# Designing a minibinder for a CesT family chaperone

How can one small protein satisfy a surface that mixes backbone hydrogen-bonding groups, oily patches and charged side chains? Covering the oily parts pays only if nearby polar groups still find partners. That is the problem posed by this Tir chaperone (CesT) family protein from Halodesulfovibrio.

Target sequence: MDNHTIIQGVLKEFGKIIDLESLALNQDGSCKLMFDNELEINFELDQTTDSLFLISPVAVGNEKLFADALQLNLFWGELNGCRFILLGNTNVLALMRRIPVERFDLITLETELEKFLETVSVWKQAFENKLQEEQESASTSDQYMQNFMNRV

Starting binder, 93 residues: MSEEELKEFEERKRVLEKLIMASYFGSESSPEDLEEVIEAIEEFIEEIEKSDEEDEDKDEMLRELEQLYNSARMLREMNEGVDIQYAKRDKLR

Predicted starting complex, target first:
């Protein structure tokens, strides 16, 4: 049984659990779920590694944020089995989890997906907070500088 | 480029970065929201191209905006050709 067929069978069973009768990979091996209008999960079958990838964008970042993410990949060893990546040649920071098709069944999907969603939720909020703090600090500094310039 | 001009560039860029994420993930967002942000980035690129800034500063600002543009387009492409299935996390429990 090929990888696409195995995954389609599991997704069909999973769809019944979450009330999505049409849940399936498309012909490119892709599928997208949005949980609670907030948490996006992209399923991507990679035939070269016989693996299903779970991928979720978490932020549009900068070099400072990317350095932090890279250090987190190294020193903690594991983000519940996830890794930070950049999507192509862009500034989109994402979390990724690899599930070998050999171990892919309904129980594994349910377990890994819940862990992935929790990890995504935590880091989306963390990076949003960090980026907001940077913007608020810059705005305060600009306001003070502008007030000084106006008195000259 | 003055420090004030650099801060204004960085502030506008940061606002666009947040708008990309809000337009892509926002609970009340629509596909048209991300298209509007992409158009705003294109306009910002044109403004920098037409500015009287020094060539070195201009090149650096354009490289940063092109990365932002590529980022917005990547997220738009992730929605194209894929039907989004909406679910409730409570069903996983």
């Amino acid at each position: 049984m090929d990888n696409h067929t195995i995954i389609q069978g599991v997704l069909k069973e999973f769809g019944k659990i979450i009330d999505l009768e049409s849940l399936a990979l498309n012909q490119d091996g892709s599928c997208k779920l949005m949980f609670d209008n907030e948490l996006e999960i992209n399923f991507e079958l990679d035939q070269t590694t016989d693996s299903l990838f779970l991928i979720s964008p978490v932020a549009v970042g900068n070099e400072k944020l990317f350095a932090d993410a890279l250090q987190l990949n190294l020193f903690w060893g594991e983000l519940n089995g996830c890794r930070f990546i950049l999507l192509g040649n862009t500034n989109v920071l994402a979390l990724m989890r690899r599930i070998p098709v050999e171990r892919f069944d309904l129980i594994t999907l349910e377990t890994e997906l819940e862990k992935f969603l929790e990890t995504v939720s935590v880091w989306k909020q963390a990076f949003e907070n960090k980026l907001q703090e940077e913007q608020e600090s810059a705005s305060t500094s600009d306001q003070y500088m502008q007030n000084f310039m106006n008195r000259v | 480029m003055s420090e004030e001009e650099l801060k204004e560039f960085e502030e506008r860029k940061r606002v666009l970065e947040k708008l990309i994420m809000a337009s892509y993930f926002g609970s009340e967002s629509s596909p048209e929201d991300l298209e509007e942000v992409i158009e705003a980035i294109e306009e910002f690129i044109e403004e920098i191209e037409k500015s009287d800034e020094e060539d070195e500063d201009k090149d650096e600002m354009l490289r940063e905006l092109e990365q932002l543009y590529n980022s917005a387009r990547m997220l738009r492409e992730m929605n194209e050709g894929v039907d989004i299935q909406y679910a409730k996390r409570d069903k996983l429990r």

Every structure and outcome here comes from computational prediction, with no laboratory measurement behind it. Each replacement is made in the binder and compared with the running best, initially the starting design.

## E4S

Is the E4S variant a stronger binder? No, it is predicted to bind about as well. Binder position 4, in the first helix, has no steady target contact as glutamate or serine, which may explain the indifference.

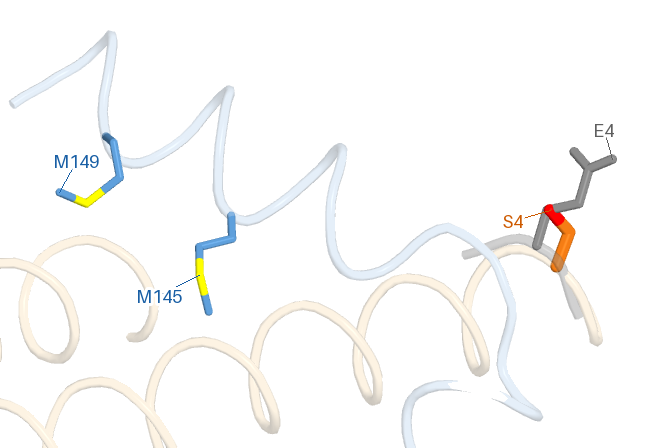
E4S with target Met145 and Met149; in close-ups, the old side chain is gray, the new one orange and target residues blue. The close-ups each come from a single predicted structure, whose polar contacts are dashed; the discussion ignores those that don't recur across predictions.

## S71T and Q85F

Do S71T and Q85F impair binding? Yes, predicted binding is greatly impaired. In the binder's third helix, Thr71 keeps serine's hydrogen bond to the backbone of target Asn91 and adds contact with Thr90. On the binder's strand, Phe85 gives up glutamine's hydrogen bond to target Ser22 and its contact with Leu20, while reaching Cys31 and Leu33. Either replacement could be responsible.

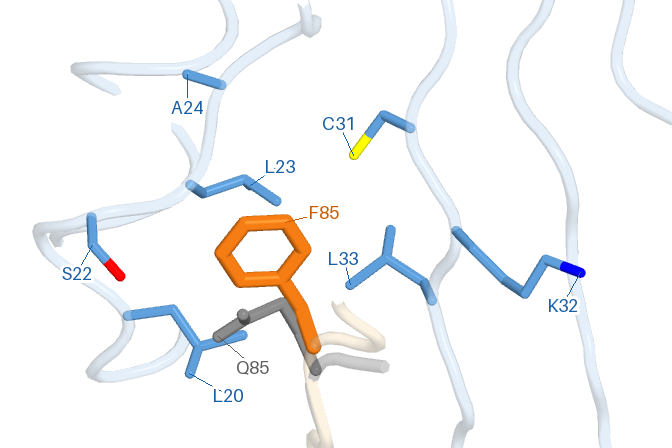
Q85F with target Leu20, Ser22, Leu23, Cys31 and Leu33.

## E17D and Q85D

Can E17D with Q85D out-bind the running best? No, it falls far short in the prediction. Binder position 17, in the first helix, only grazes target Val60 either way. Asp85 loses the bond to target Ser22 and sets a charge against Leu20 and Leu23, plausibly a poor match for those oily side chains.

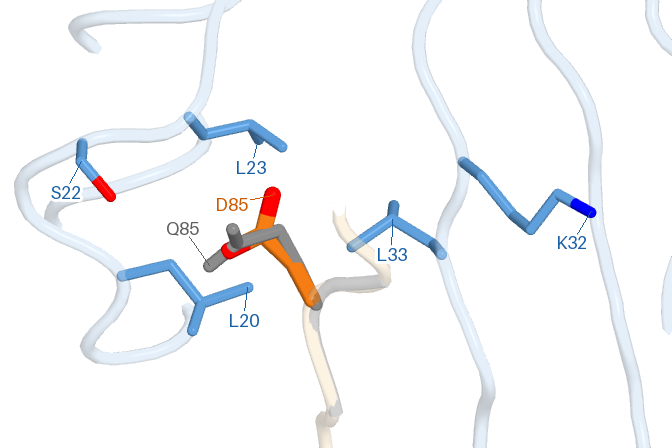
Q85D with target Leu20, Ser22 and Leu23.

## Y24W and Q85I

Does the variant with Y24W and Q85I hold on more tightly? Seemingly not; its modelled grip loosens greatly. Binder Tyr24, in the first helix, hydrogen-bonds to target Lys32 and Glu40. Tryptophan keeps only the Glu40 bond and spreads onto target Pro57 and Leu87, perhaps displacing binder Met78, which loses both contacts. Ile85 also forfeits the bond to target Ser22, so the cause is unresolved.

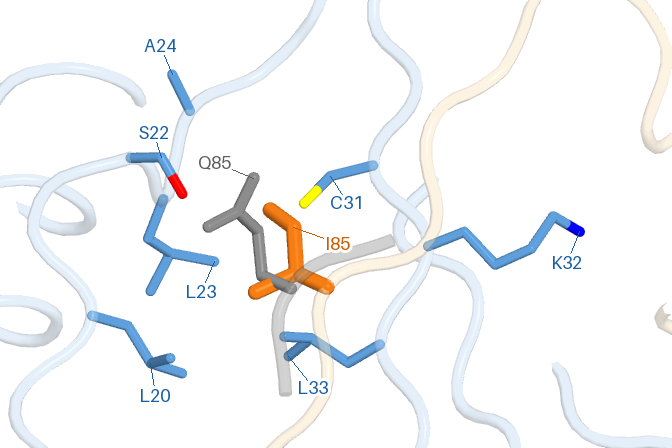
Q85I with target Leu20, Ser22, Leu23 and Leu33.

## E4Y and A87G

Are E4Y and A87G a gain or a loss? Seemingly neither; the prediction is a wash. Binder position 4 still has no steady contact. On the strand, Gly87 loses alanine's contact with target Phe35 but keeps the backbone hydrogen bonds to Met34 and Asp36, suggesting that the backbone matters more than the methyl group.

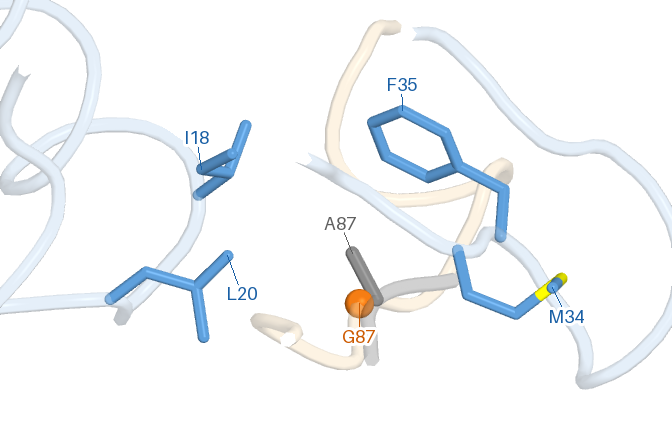
A87G with target Met34 and Phe35.

## S71T

If S71T alone were made, would binding suffer? Yes, predicted binding would suffer. Threonine keeps the bond to target Asn91 and touches Thr90, but three neighbors on the binder's helix lose contacts: Gln67 with target Asn91, Met74 with Leu87, and Leu75 with Pro57. The extra methyl group may unsettle how this helix sits.

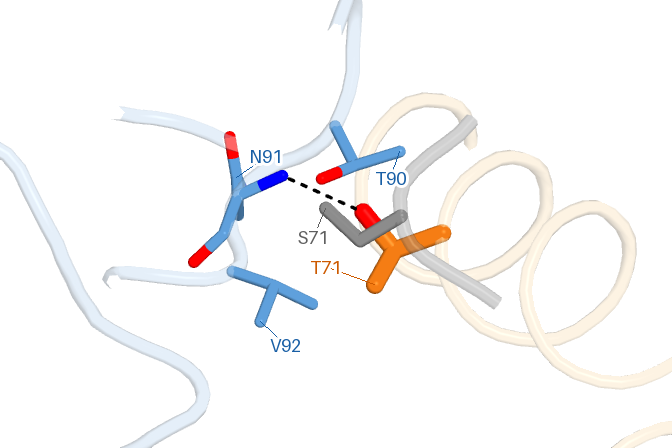
S71T with target Thr90, Asn91 and Val92.

## Q85T and Y86M

Do Q85T and Y86M make a stronger binder? No, it is predicted to be much weaker. Binder Thr85 retains its backbone pairing and touches target Leu33, but loses Ser22 and Leu23. Next along the strand, Met86 touches target Met34, as tyrosine did, and adds Asn37. The shorter reach at 85 is one possible cause.

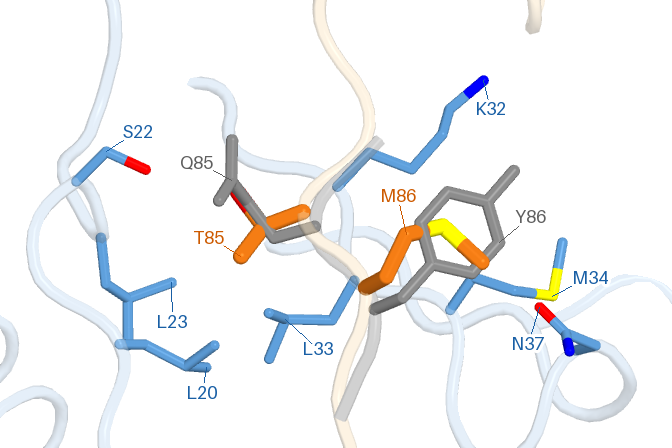
Q85T and Y86M with target Ser22, Leu23, Leu33, Met34 and Asn37.

## F25W and L75I

Do F25W and L75I impair binding? Yes, predicted binding is severely impaired. Binder Phe25, in the loop after the first helix, and Leu75, in the third helix, both rest against target Pro57, and Leu75 also meets Val92. A larger ring and a differently branched side chain might fit poorly there, but the variant has no reliable pose to show why it fails.

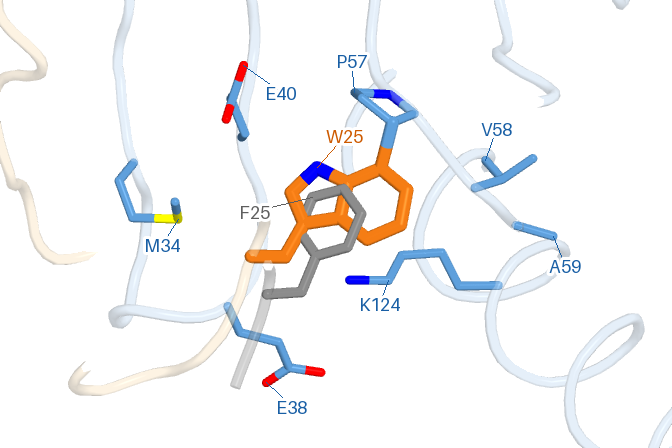
F25W with target Glu40, Pro57, Val58 and Lys124.

## Y24L and F25L

Can Y24L with F25L out-bind the running best? No, it is computed to fall far short. Binder Leu24 cannot make tyrosine's side-chain hydrogen bonds to target Lys32 and Glu40, and lies instead along Pro57, Val58 and Ala59. Binder Leu25 leaves target Pro57 for Lys124 and Glu128. The new contacts apparently fail to compensate.

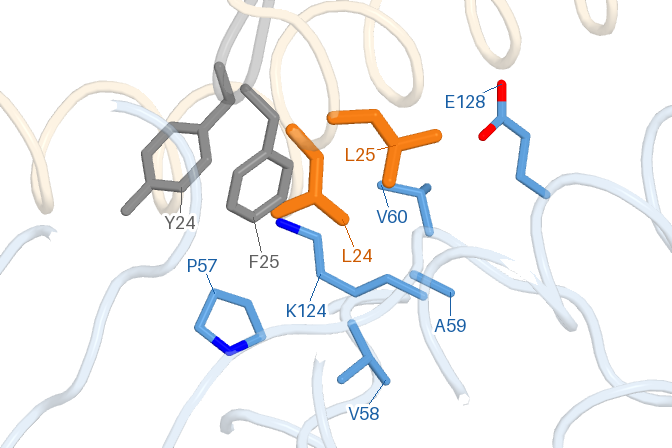
Y24L and F25L with target Pro57, Val58, Ala59, Lys124 and Glu128, the old binder laid onto the new pose.

## L75V and A87R

Does the variant with L75V and A87R hold on more tightly? Seemingly not; its predicted grip loosens, and the pose shifts. Binder Val75 loses target Pro57 and Val92, while Arg87 has no steady contact, even through its backbone. Valine may be too short, or arginine too large for the place beside target Phe35.

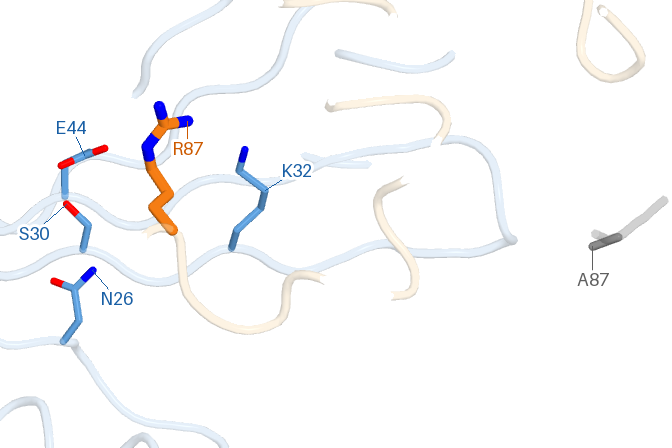
A87R with target Asn26, Ser30, Lys32 and Glu44, the old binder laid onto the new pose.

## M78E and Q85F

Are M78E and Q85F a gain or a loss? Seemingly a loss, by prediction. In the binder's third helix, Met78 covers target Pro57 and Leu87. Glutamate trades those contacts for a salt bridge with target Lys32, but also approaches the like-charged Glu40, which may cancel the benefit. Binder Phe85 again loses the bond to target Ser22, so neither replacement can be blamed alone.

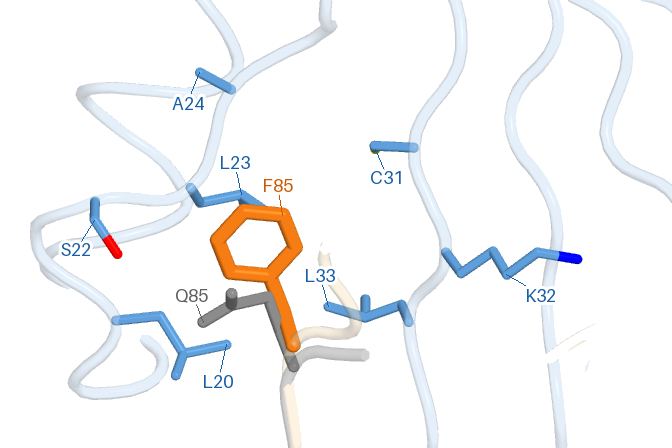
Q85F with target Ser22, Leu23 and Cys31.

## Y24M

If Y24M were made, would binding suffer? Yes, predicted binding would suffer badly, and no trustworthy pose emerges. Methionine lacks both the ring and the hydroxyl that binder Tyr24 presents to target Lys32 and Glu40. With tryptophan and leucine also appearing in much poorer variants, tyrosine's particular shape and polarity seem important.

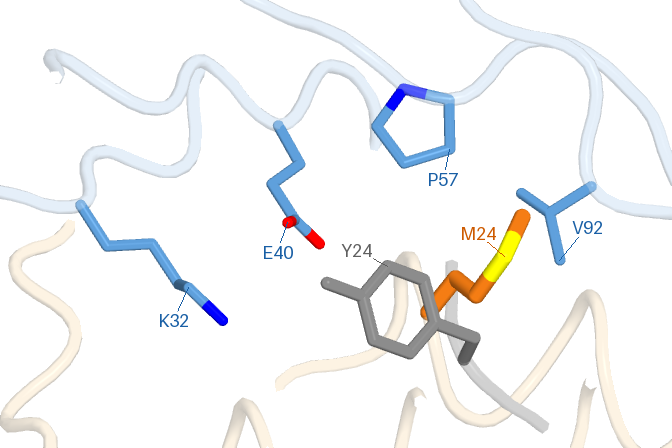
Y24M with target Lys32, Glu40, Pro57 and Val92.

## D33K and Q85F

Do D33K and Q85F make a stronger binder? Yes, it is predicted to be stronger, and becomes the running best with both replacements carried forward. Binder position 33, in the second helix, has no steady target contact before or after. Phe85 exchanges the hydrogen bond to target Ser22 for nonpolar contact with Ser22, Leu23 and Cys31, keeping its backbone pairing with Lys32 and Met34. Binder Asp83 gains backbone pairing with target Lys32, while Arg93 loses its salt bridge to Glu114.

A longer strand pairing could help. However, Phe85 also appeared in two poorer variants and neither replacement is tested alone, so the credit belongs to the pair.

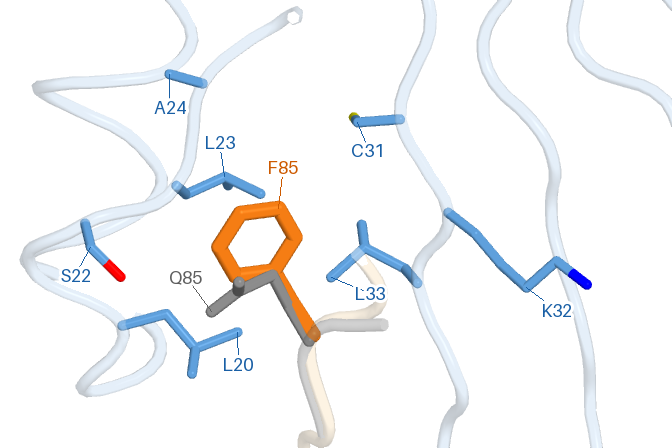
Q85F with target Ser22, Leu23, Cys31 and Lys32.

## E11D

Does E11D impair binding? No, predicted binding is left intact, and the running best stands. Binder position 11, in the first helix, keeps its charge and has no steady target contact at either length.

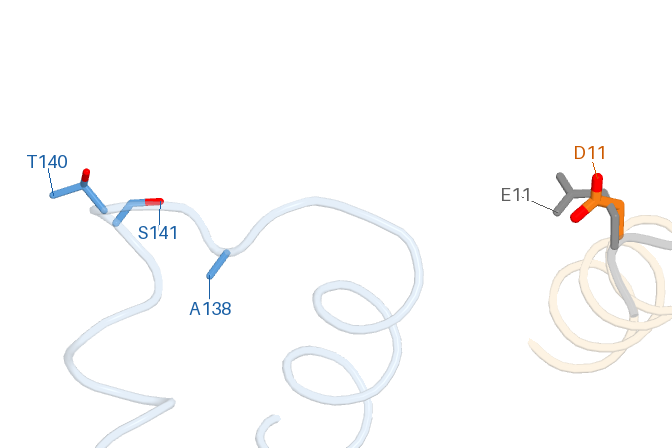
E11D with target Ala138, Thr140 and Ser141.

## S71T with Lys33 and Phe85 in place

Can S71T out-bind the running best now? No, it falls far short in the prediction. Binder Thr71 again holds target Asn91 and touches Thr90, but binder Tyr24 loses its hydrogen bonds to both target Lys32 and Glu40. A small addition here seems able to disturb contacts on another helix.

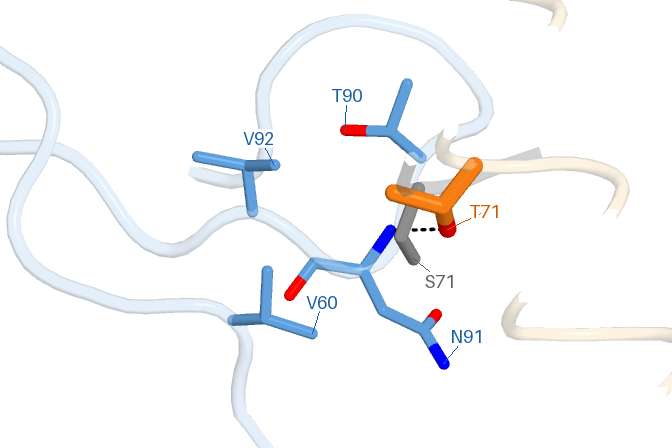
S71T with target Val60, Thr90, Asn91 and Val92.

## F25N

Does the F25N variant hold on more tightly? Seemingly yes; its predicted grip tightens, and it becomes the running best. Binder Phe25 lay against target Pro57, Val58 and Lys124. Asparagine instead hydrogen-bonds to target Glu40 and Lys124, although binder Met78 loses a backbone bond to Lys32. An amide both donates and accepts hydrogen bonds, so it probably suits these opposite charges better than an oily side chain does.

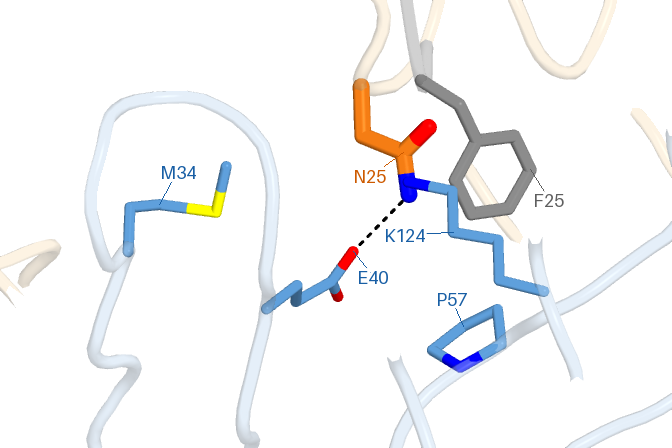
F25N with target Glu40, Pro57 and Lys124, the old binder laid onto the new pose.

## S71T and R93H

Are S71T and R93H a gain or a loss? Seemingly a large loss in predicted binding. The binder's terminal Arg93 has no steady contact by now, and histidine merely brushes target Glu114. Binder Thr71 touches target Thr90 again, while binder Tyr24 and Asn25 both lose their bonds to target Glu40. Threonine is the likelier cause, given its results alone.

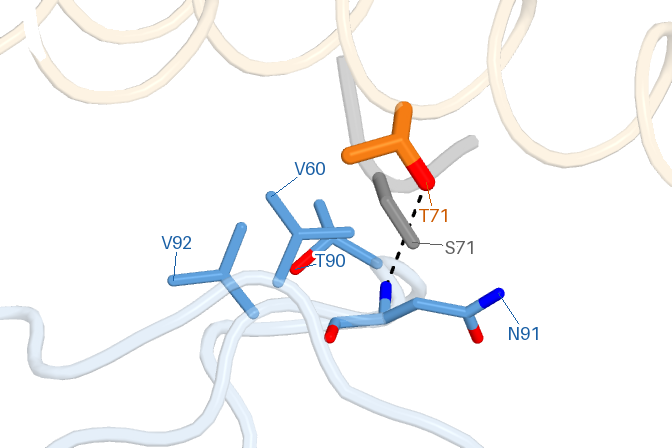
S71T with target Val60, Thr90, Asn91 and Val92.

## What the target wants

The best design carries F25N, D33K and Q85F. It is predicted to bind far better than the start, with a confidently modelled interface.

Final sequence: MSEEELKEFEERKRVLEKLIMASYNGSESSPEKLEEVIEAIEEFIEEIEKSDEEDEDKDEMLRELEQLYNSARMLREMNEGVDIFYAKRDKLR

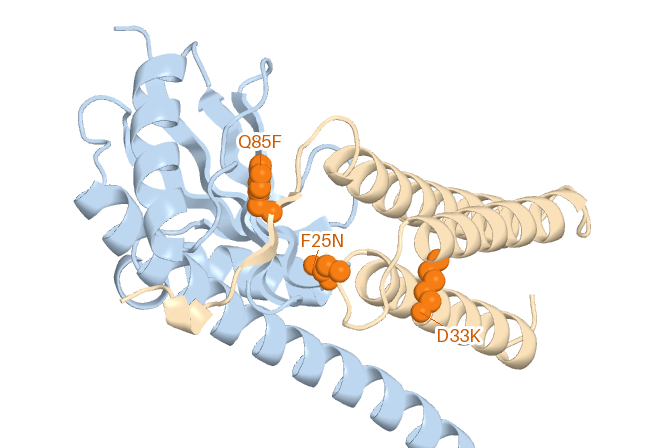
The final complex, with the target pale blue, the binder pale orange and side chains that differ from the start as orange spheres.

The predictions favor a binder whose backbone at positions 83, 85 and 87 pairs with target Lys32, Met34 and Asp36. Alanine or glycine suits 87, and phenylalanine serves at 85 when accompanied by Lys33. At the target's charged cluster of Lys32, Glu40 and Lys124, they favor neutral hydrogen-bonding side chains: tyrosine at binder position 24 and asparagine at 25. The binder's third helix fares best with a small serine at 71 and with Leu75 and Met78 covering the oily patch of target Pro57, Leu87 and Val92. Binder positions 4 and 11 tolerate the replacements tried.

The predictions argue most directly against threonine at binder position 71 and against giving up Tyr24. Less certainly, since they were tested only in pairs, they disfavor acids at 78 or 85, branching near the backbone at 75 or 85, tryptophan or leucine at 25, and arginine at 87.